# Designing a Minibinder for Invasion Protein B

A protein surface that mixes bulky aromatic rings with charges of both signs poses a double problem. The rings call for greasy partners that fit closely, while each charge calls for an opposite charge or a hydrogen bond. A binder must satisfy both demands across one small face. The target here is invasion protein B from Thalassobacter, and the binder is a 66-residue minibinder. Every structure and every outcome below is computed; none has been measured.

Target sequence: MTRKIICSVLCVAFAQIASAQDTWVLSDDRTLIVENVEASKGWLELTTSQNCEALELRLWTEFPHSSVQGVTSGDAMDLVFLLADKQIASEGRLLELFQSEAANSDLVYIRLGFWEWDVSDYLPRFTEKSEFSLHVSKNGAVTSSTWPVANLGDGIELLKRSCDALHEDTLL

Starting binder sequence: MIRVGDEVFELLEAEQRDGYIIFRFRWRNELYYLKIRSNEPISERDLRLILRFFLRMGGDFLFKER

Modelled complex:
């Protein structure tokens, strides 16, 4: 009696935990989001341009406050994009910075945008499997984050259909 | 009113200062503010996303007012 019940409960719980792992989901008509609850306390946006033809990444991550005290919105931050064995050096733009009210915290959250060279020219390199990494650096500090590629192609296709639907009423 | 999942934020005030923006909300019948370093206006779409982020990831950045 107890053996079948225990197995069923464990299988259901394990399946629900697996289905709750990081995956790309559509947040609105033009934005996919993925959270990484195990590797980093952050999130990654993938958003379309207004023409639905280019994609931009926006990284939300913790960063040492001391390393960005003199950095203002629009300033560059160095970024390295790692996929398989390739490194692609790029430049991100600070979009927003959020200071913690927690006493004596030296961490902030930043929202970093990647420019128009972004993911759109590299999407075919993402159709394989496991993960890609982002290394962000400024004034001697480096943060690293790892993001899934699984379902990214399907998510991008959904994102483009959603974006195209916003513009179809202008074609008639 | 700004809806984020099951939560509702009543935006009371948005104040632009040198290099940052302060938003004041009523949330769950209490007053909060959010301070953001940004040189550009923040749209309601982006504000909704920012609130969603802090509800999930960084609750200490919504500052409760006395």
């Amino acid at each position: 009696m107890t053996r079948k019940i225990i197995c069923s409960v464990l299988c259901v719980a394990f399946a629900q935990i697996a289905s709750a792992q990081d995956t790309w989901v559509l947040s609105d008509d033009r934005t996919l989001i993925v959270e990484n609850v195990e590797a980093s306390k952050g999130w990654l946006e993938l958003t379309t341009s207004q023409n639905c033809e280019a994609l931009e990444l926006r990284l939300w991550t913790e960063f040492p406050h001391s390393s960005v005290q003199g950095v203002t919105s629009g300033d560059a931050m160095d970024l390295v994009f790692l996929l398989a064995d390739k490194q692609i050096a790029s430049e991100g733009r600070l979009l927003e910075l959020f200071q913690s009210e927690a006493a004596n915290s030296d961490l902030v959250y930043i929202r970093l945008g990647f420019w128009e060279w972004d993911v759109s020219d590299y999407l075919p390199r993402f159709t394989e499997k496991s993960e890609f990494s982002l290394h962000v650096s400024k004034n001697g500090a480096v943060t690293s984050s790892t993001w899934p590629v699984a379902n990214l192609g399907d998510g991008i296709e959904l994102l483009k259909r959603s974006c195209d639907a916003l513009h179809e009423d202008t074609l008639l | 009113m700004i809806r984020v999942g099951d939560e509702v934020f009543e935006l009371l005030e948005a104040e632009q200062r040198d290099g940052y923006i302060i938003f004041r909300f009523r949330w769950r019948n209490e007053l909060y503010y959010l301070k953001i370093r940004s040189n550009e206006p923040i749209s309601e779409r982006d504000l909704r996303l920012i609130l969603r982020f802090f509800l999930r990831m960084g609750g200490d950045f919504l500052f409760k007012e006395r």

On the target, Trp43, Trp60, Phe98 and Tyr109 supply the rings. Around them lie acidic residues such as Asp28, Glu35 and Glu96, and basic ones such as Arg30, Arg58 and Arg111. The binder meets this surface mainly with helix 1, strand 4 and nearby loops. In each round, replacements are made in the parent, the best-ranked design so far.

## Round 1: leucine 49 to serine

The replacement is leucine 49 to serine, in the binder's helix 1, and predicted affinity decreases. In the parent, Leu49 lies near the target's Ser27, Ile33, Trp43, Glu45, Trp60 and Arg111 without pressing firmly on any. With Ser49 the model gives no reliable placement, so the new contacts are unknown. Serine is small and polar, and probably fills this partly greasy site less well. The parent stays.

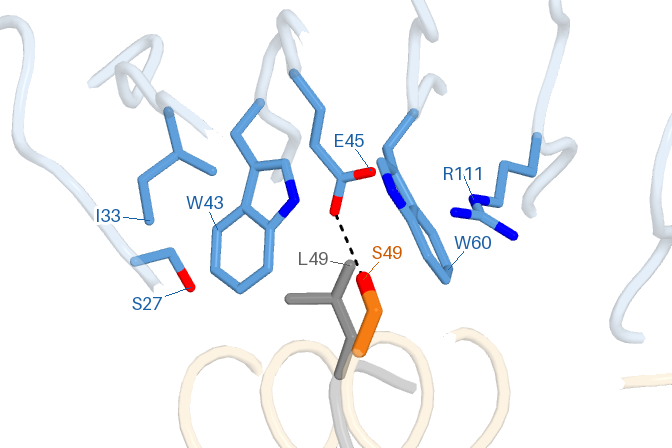
Leucine 49 to serine in the binder, with the old side chain gray, the new one orange, and target residues including Trp43, Glu45 and Trp60 blue. Each close-up shows one of several predicted models, with close polar atoms joined by dashes; the description keeps to bonds found in a majority of the models.

## Round 2: isoleucine 36 to leucine, asparagine 39 to serine

Isoleucine 36 to leucine, in strand 4, is joined by asparagine 39 to serine, in the following loop. The pair ranks lower than the parent, which is kept. Ile36 had rested against the target's Glu96 and Phe98, while the Asn39 side chain hydrogen-bonded to the backbone of Ser73. No trustworthy pose shows what replaces these contacts. Serine's shorter side chain may not reach as far, but the pair cannot be separated.

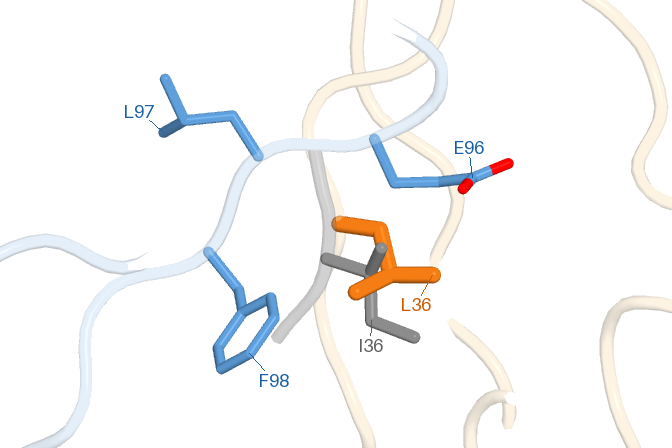
Isoleucine 36 to leucine, beside the target's Glu96, Leu97 and Phe98.

## Round 3: isoleucine 42 to tryptophan

This round tests isoleucine 42 to tryptophan, in the loop before helix 1. The predicted effect is negative, and the parent is unchanged. Ile42 only grazes the target's Glu96, and the model cannot place Trp42 with confidence. Tryptophan is much larger, so crowding is a plausible reason.

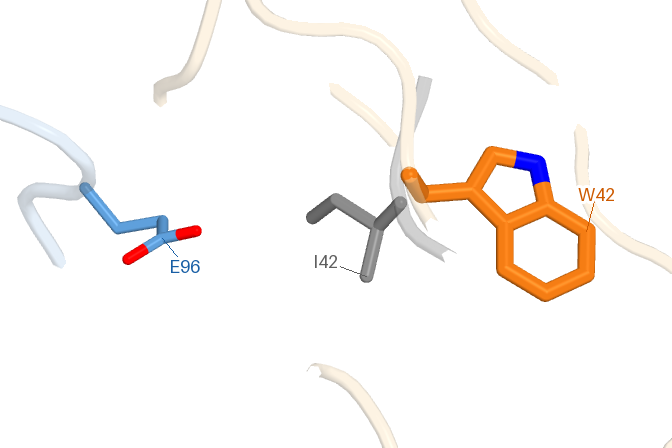
Isoleucine 42 to tryptophan, near the target's Glu96.

## Round 4: arginine 37 to glutamine, arginine 56 to tyrosine

Two arginines change: arginine 37 to glutamine in strand 4, and arginine 56 to tyrosine in helix 1. Together they are expected to enhance affinity, and both are carried into the new parent. Arg37 hydrogen-bonded to the backbone of the target's Val68 and Val71; Gln37 keeps only the Val71 bond, along with its backbone pairing and packing at Leu97. Arg56 formed a salt bridge with Glu35. Tyr56 instead lies against Glu35, Gly42 and Trp43 and hydrogen-bonds to the backbone of Gly42. Tyrosine's ring probably suits neighboring Trp43, though the gain cannot be assigned to either replacement.

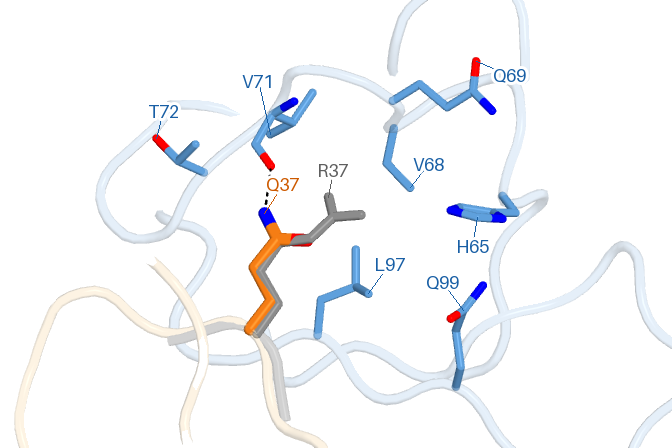
Arginine 37 to glutamine, with target residues including Val68, Val71 and Leu97.

## Round 5: leucine 49 to phenylalanine, tyrosine 56 to arginine

Leucine 49 to phenylalanine is paired with tyrosine 56 to arginine, which restores the starting residue. Predicted affinity decreases, so neither is kept. Leu49 now packs against the target's Trp43, Glu45 and Trp60; Phe49 turns to Ser27, Asp28, Thr31 and Ile33. Arg56 regains its salt bridge with Glu35 and still touches Trp43. Elsewhere, the binder's Asp46 even gains a salt bridge with Arg58. The larger ring at 49 may fit poorly beside the tryptophans, but this pair does not prove it.

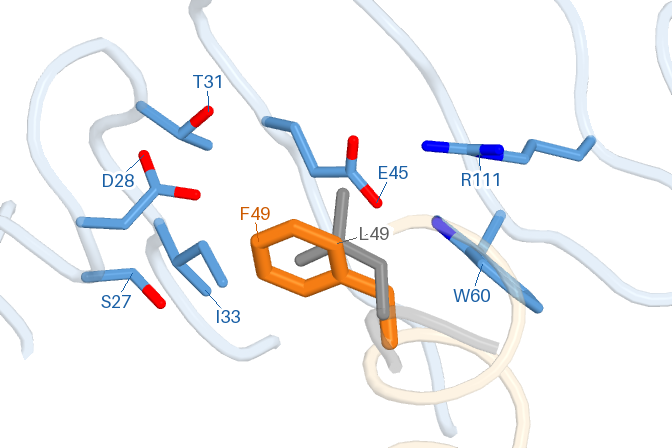
Leucine 49 to phenylalanine, with target residues including Asp28, Thr31 and Ile33.

## Round 6: asparagine 39 to lysine, tyrosine 56 to arginine

Here asparagine 39 to lysine accompanies tyrosine 56 to arginine. The pair is predicted to be tolerated, ranking about level with the parent, which stays. Asn39 hydrogen-bonds to the target's Ser73 through both backbone and side chain. Lys39 keeps the backbone bond and reaches Thr72 with its side chain. At 56, the salt bridge with Glu35 returns while tyrosine's contacts with Gly42 and Trp43 disappear. These exchanges may roughly balance.

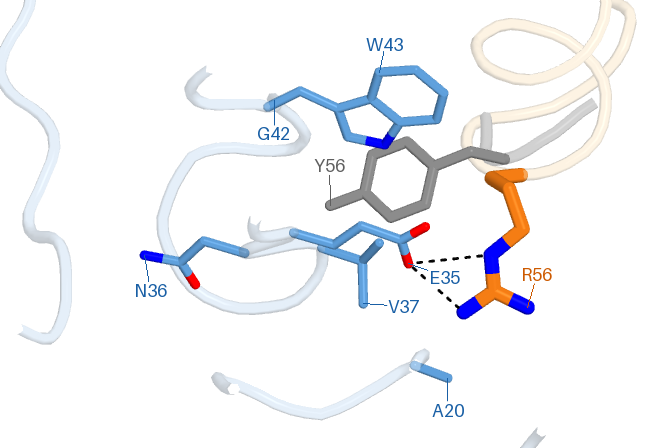
Tyrosine 56 to arginine, with target residues including Glu35, Gly42 and Trp43.

## Round 7: methionine 57 to valine, aspartate 60 to tyrosine

Methionine 57 to valine, in helix 1, comes with aspartate 60 to tyrosine, in the loop after it. Predicted affinity is essentially unchanged, and the parent remains. Met57 touched the target's Lys41 and Tyr109; the shorter Val57 keeps only Tyr109. Asp60 merely skirted Ser100, whereas Tyr60 stacks its bulk on Tyr109. Against that gain, Phe54 loses Phe98 and Phe61 loses Ser100, which may explain the even result.

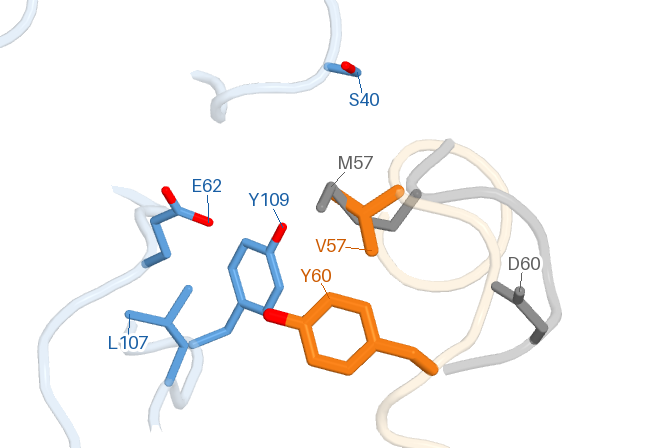
Aspartate 60 to tyrosine and methionine 57 to valine, the old binder laid onto the new pose, near the target's Tyr109.

## Round 8: lysine 35 to glutamate, phenylalanine 53 to leucine

The replacements are lysine 35 to glutamate, in strand 4, and phenylalanine 53 to leucine, in helix 1. Together they are predicted to be severely damaging, and the parent stands. Lys35 has only slight contact with the target's Leu97, but Phe53 sits among Trp43, Trp60 and Tyr109. The model offers no dependable pose for the new pair. Leucine lacks an aromatic ring to meet those three, a likely but unisolated cause.

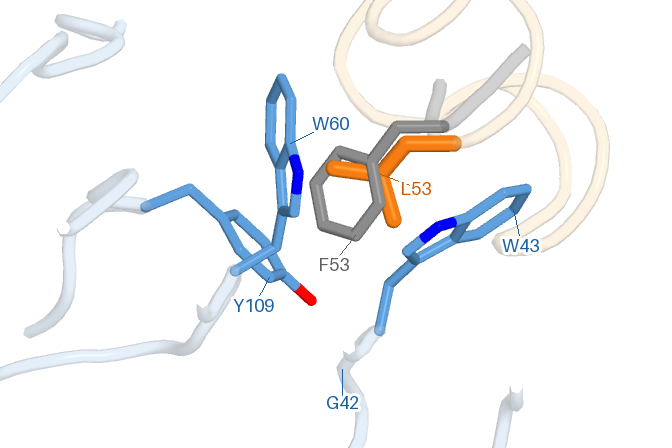
Phenylalanine 53 to leucine, amid the target's Gly42, Trp43, Trp60 and Tyr109.

## Round 9: arginine 45 to tryptophan, leucine 49 to tyrosine

Arginine 45 to tryptophan and leucine 49 to tyrosine both fall in helix 1. The pair ranks far lower than the parent and is dropped. Arg45 forms a salt bridge with the target's Asp28 and hydrogen bonds with Thr31 and Thr47, despite the like charges of Arg30 and Arg58 nearby. Leu49 lies against Trp43, Glu45 and Trp60. The new arrangement is unresolved, but uncharged tryptophan cannot replace the salt bridge, which probably contributes.

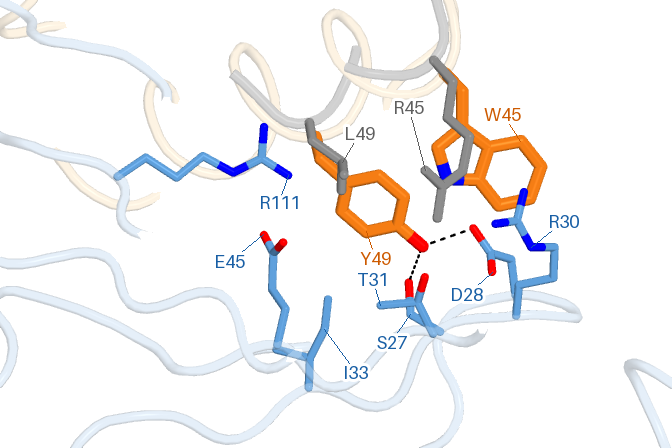
Leucine 49 to tyrosine and arginine 45 to tryptophan, with target residues including Asp28, Arg30 and Thr31.

## Round 10: isoleucine 50 to leucine, phenylalanine 53 to tyrosine

Isoleucine 50 to leucine is combined with phenylalanine 53 to tyrosine, one helical turn along. The pair is expected to reduce affinity greatly, leaving the parent in place. Ile50 contacts the target's Trp60 and Phe98, and Phe53 contacts Trp43, Trp60 and Tyr109. No confident model shows the changed contacts. Tyrosine keeps the ring but adds a polar hydroxyl, perhaps unwelcome in this greasy setting; leucine 50 may also share the blame.

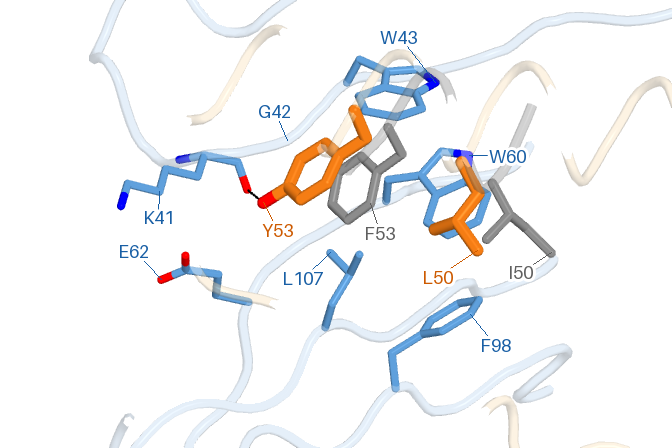
Phenylalanine 53 to tyrosine and isoleucine 50 to leucine, with target residues including Trp43, Trp60 and Phe98.

## Round 11: lysine 35 to glutamate, phenylalanine 53 to tyrosine

Lysine 35 to glutamate now appears with phenylalanine 53 to tyrosine. Predicted affinity drops sharply, and the parent is retained. Once more, Lys35 had little contact with the target beyond grazing Leu97, while Phe53 held its place among Trp43, Trp60 and Tyr109. The new pose is unreliable. The added hydroxyl at 53 is again a possible cause, as is the reversed charge at 35.

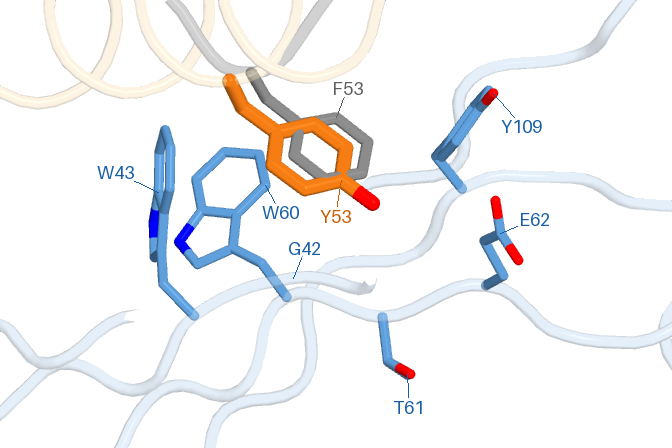
Phenylalanine 53 to tyrosine, with target residues including Trp43, Trp60 and Tyr109.

## Round 12: phenylalanine 61 to leucine

Phenylalanine 61 to leucine, in the loop after helix 1, stands alone. It is predicted to be tolerated, with no meaningful change in rank, and is not carried forward. Phe61 rests on the target's Ser100 and Tyr109. Leu61 gives up both but gains a backbone-to-backbone hydrogen bond with Glu101. That bond may offset the lost ring contact.

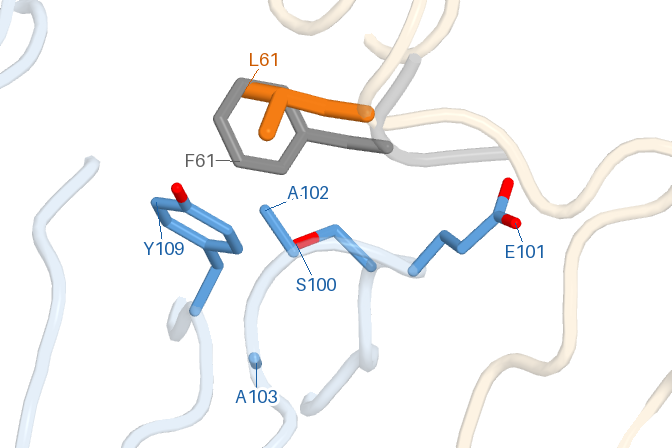
Phenylalanine 61 to leucine, with target residues including Ser100, Glu101 and Tyr109.

## Round 13: glutamine 16 to arginine, isoleucine 36 to valine

Glutamine 16 to arginine, in strand 2, joins isoleucine 36 to valine, in strand 4. The pair is predicted to be advantageous, and both enter the new parent. Neither Gln16 nor Arg16 holds a steady target contact. Val36, though smaller, keeps isoleucine's contacts with Glu96 and Phe98. Elsewhere, Leu11 and Phe23 gain contact with the target's Leu172, while Arg45 loses its salt bridge with Asp28. The contacts do not settle which replacement helps.

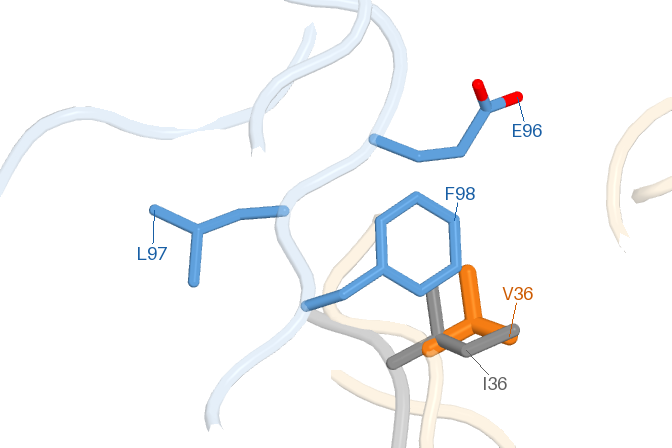
Isoleucine 36 to valine, beside the target's Glu96, Leu97 and Phe98.

## Round 14: phenylalanine 63 to valine

Phenylalanine 63 to valine, near the binder's C-terminal end, is the sole replacement. It ranks higher, and the design carrying it becomes the parent. Phe63 touched the target's Ser100 and Glu101; Val63 keeps only Glu101, and Leu34 loses Phe98. Fewer contacts accompany a better prediction, so the contacts do not explain this result.

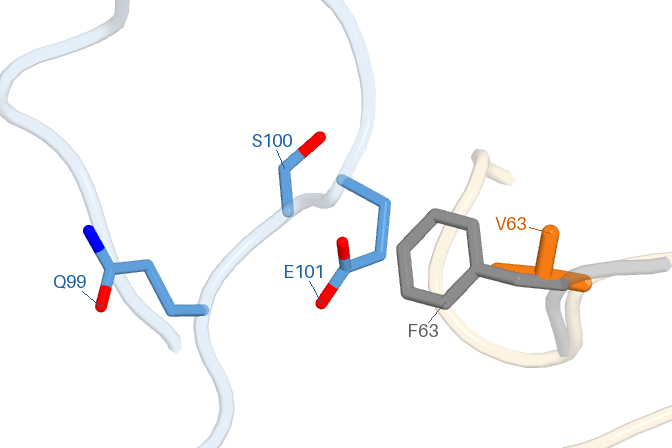
Phenylalanine 63 to valine, beside the target's Gln99, Ser100 and Glu101.

## Round 15: leucine 47 to phenylalanine, phenylalanine 54 to tyrosine

Leucine 47 to phenylalanine and phenylalanine 54 to tyrosine both alter helix 1. The predicted effect is strongly negative, and the parent is kept. Leu47 had rested on the target's Leu172, a contact Phe47 loses. Phe54 had touched Trp60 and Phe98; Tyr54 keeps only Phe98. Loss of greasy contact at both positions is a reasonable explanation, though their shares are unknown.

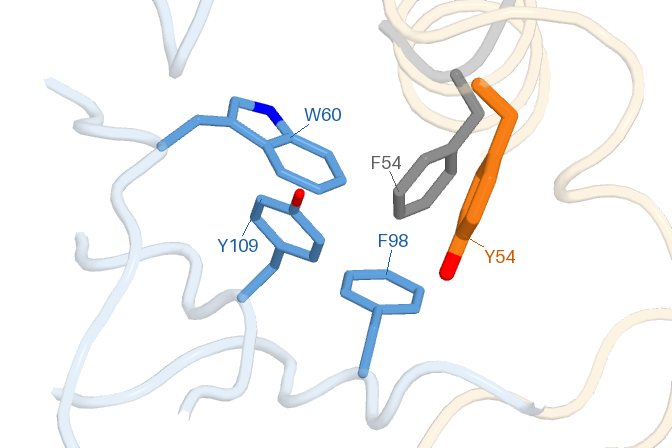
Phenylalanine 54 to tyrosine, beside the target's Trp60, Phe98 and Tyr109.

## Round 16: serine 38 to asparagine, arginine 48 to histidine

Serine 38 to asparagine, in the loop after strand 4, is paired with arginine 48 to histidine, in helix 1. The pair is expected to reduce affinity by a wide margin, so the parent survives. The Ser38 side chain hydrogen-bonded to the backbone of the target's Leu95; Asn38 merely hovers nearby. Arg48 formed a salt bridge with Asp29, and His48 makes no steady contact. Histidine is shorter and usually less positively charged, which may matter here.

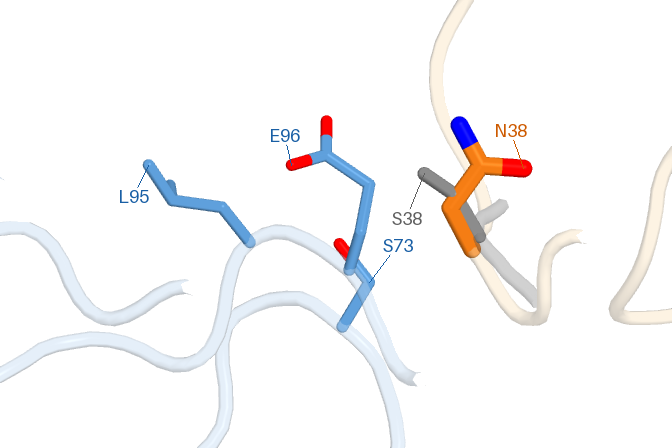
Serine 38 to asparagine, beside the target's Ser73, Leu95 and Glu96.

## The final design

The overall best is the parent from round 14, with Arg16, Val36, Gln37, Tyr56 and Val63. It is predicted to rank far above the starting design.

Final binder sequence: MIRVGDEVFELLEAERRDGYIIFRFRWRNELYYLKVQSNEPISERDLRLILRFFLYMGGDFLVKER

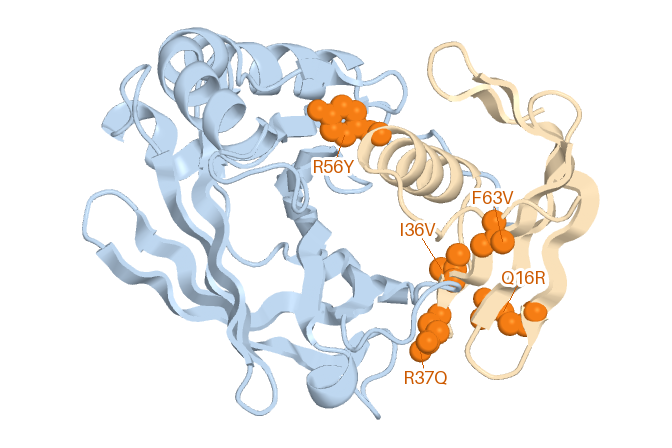
The whole final complex, with the target pale blue, the binder pale orange, and side chains that differ from the start as orange spheres.

## What this target wants from a binder

The predictions favor a greasy core on helix 1. Phe53 belongs among Trp43, Trp60 and Tyr109: leucine and tyrosine there both accompany large losses, though always alongside another replacement. Ile50 and Phe54 extend this core to Phe98, with similar doubt about their individual weight. At 49, leucine is favored; serine alone ranks lower, and the larger phenylalanine and tyrosine appear only in losing pairs.

Around the core, charge should be matched. Arg45, Arg48 and Arg52 face the acidic Asp29 or Asp169, while Asp46 answers Arg58 and Arg111. Replacing Arg45 or Arg48 with a less basic residue coincides with large predicted losses, again in pairs. Position 56 is more forgiving, since tyrosine and arginine both find partners around Glu35.

Along the edge, valine at 36 and a small side chain at 38 look suitable, though neither is tested alone. Valine at 63 is favored on its own, and position 61 accepts phenylalanine or leucine. What the predictions advise against is bulky tryptophan at 42 and, more tentatively, polar additions to the aromatic core.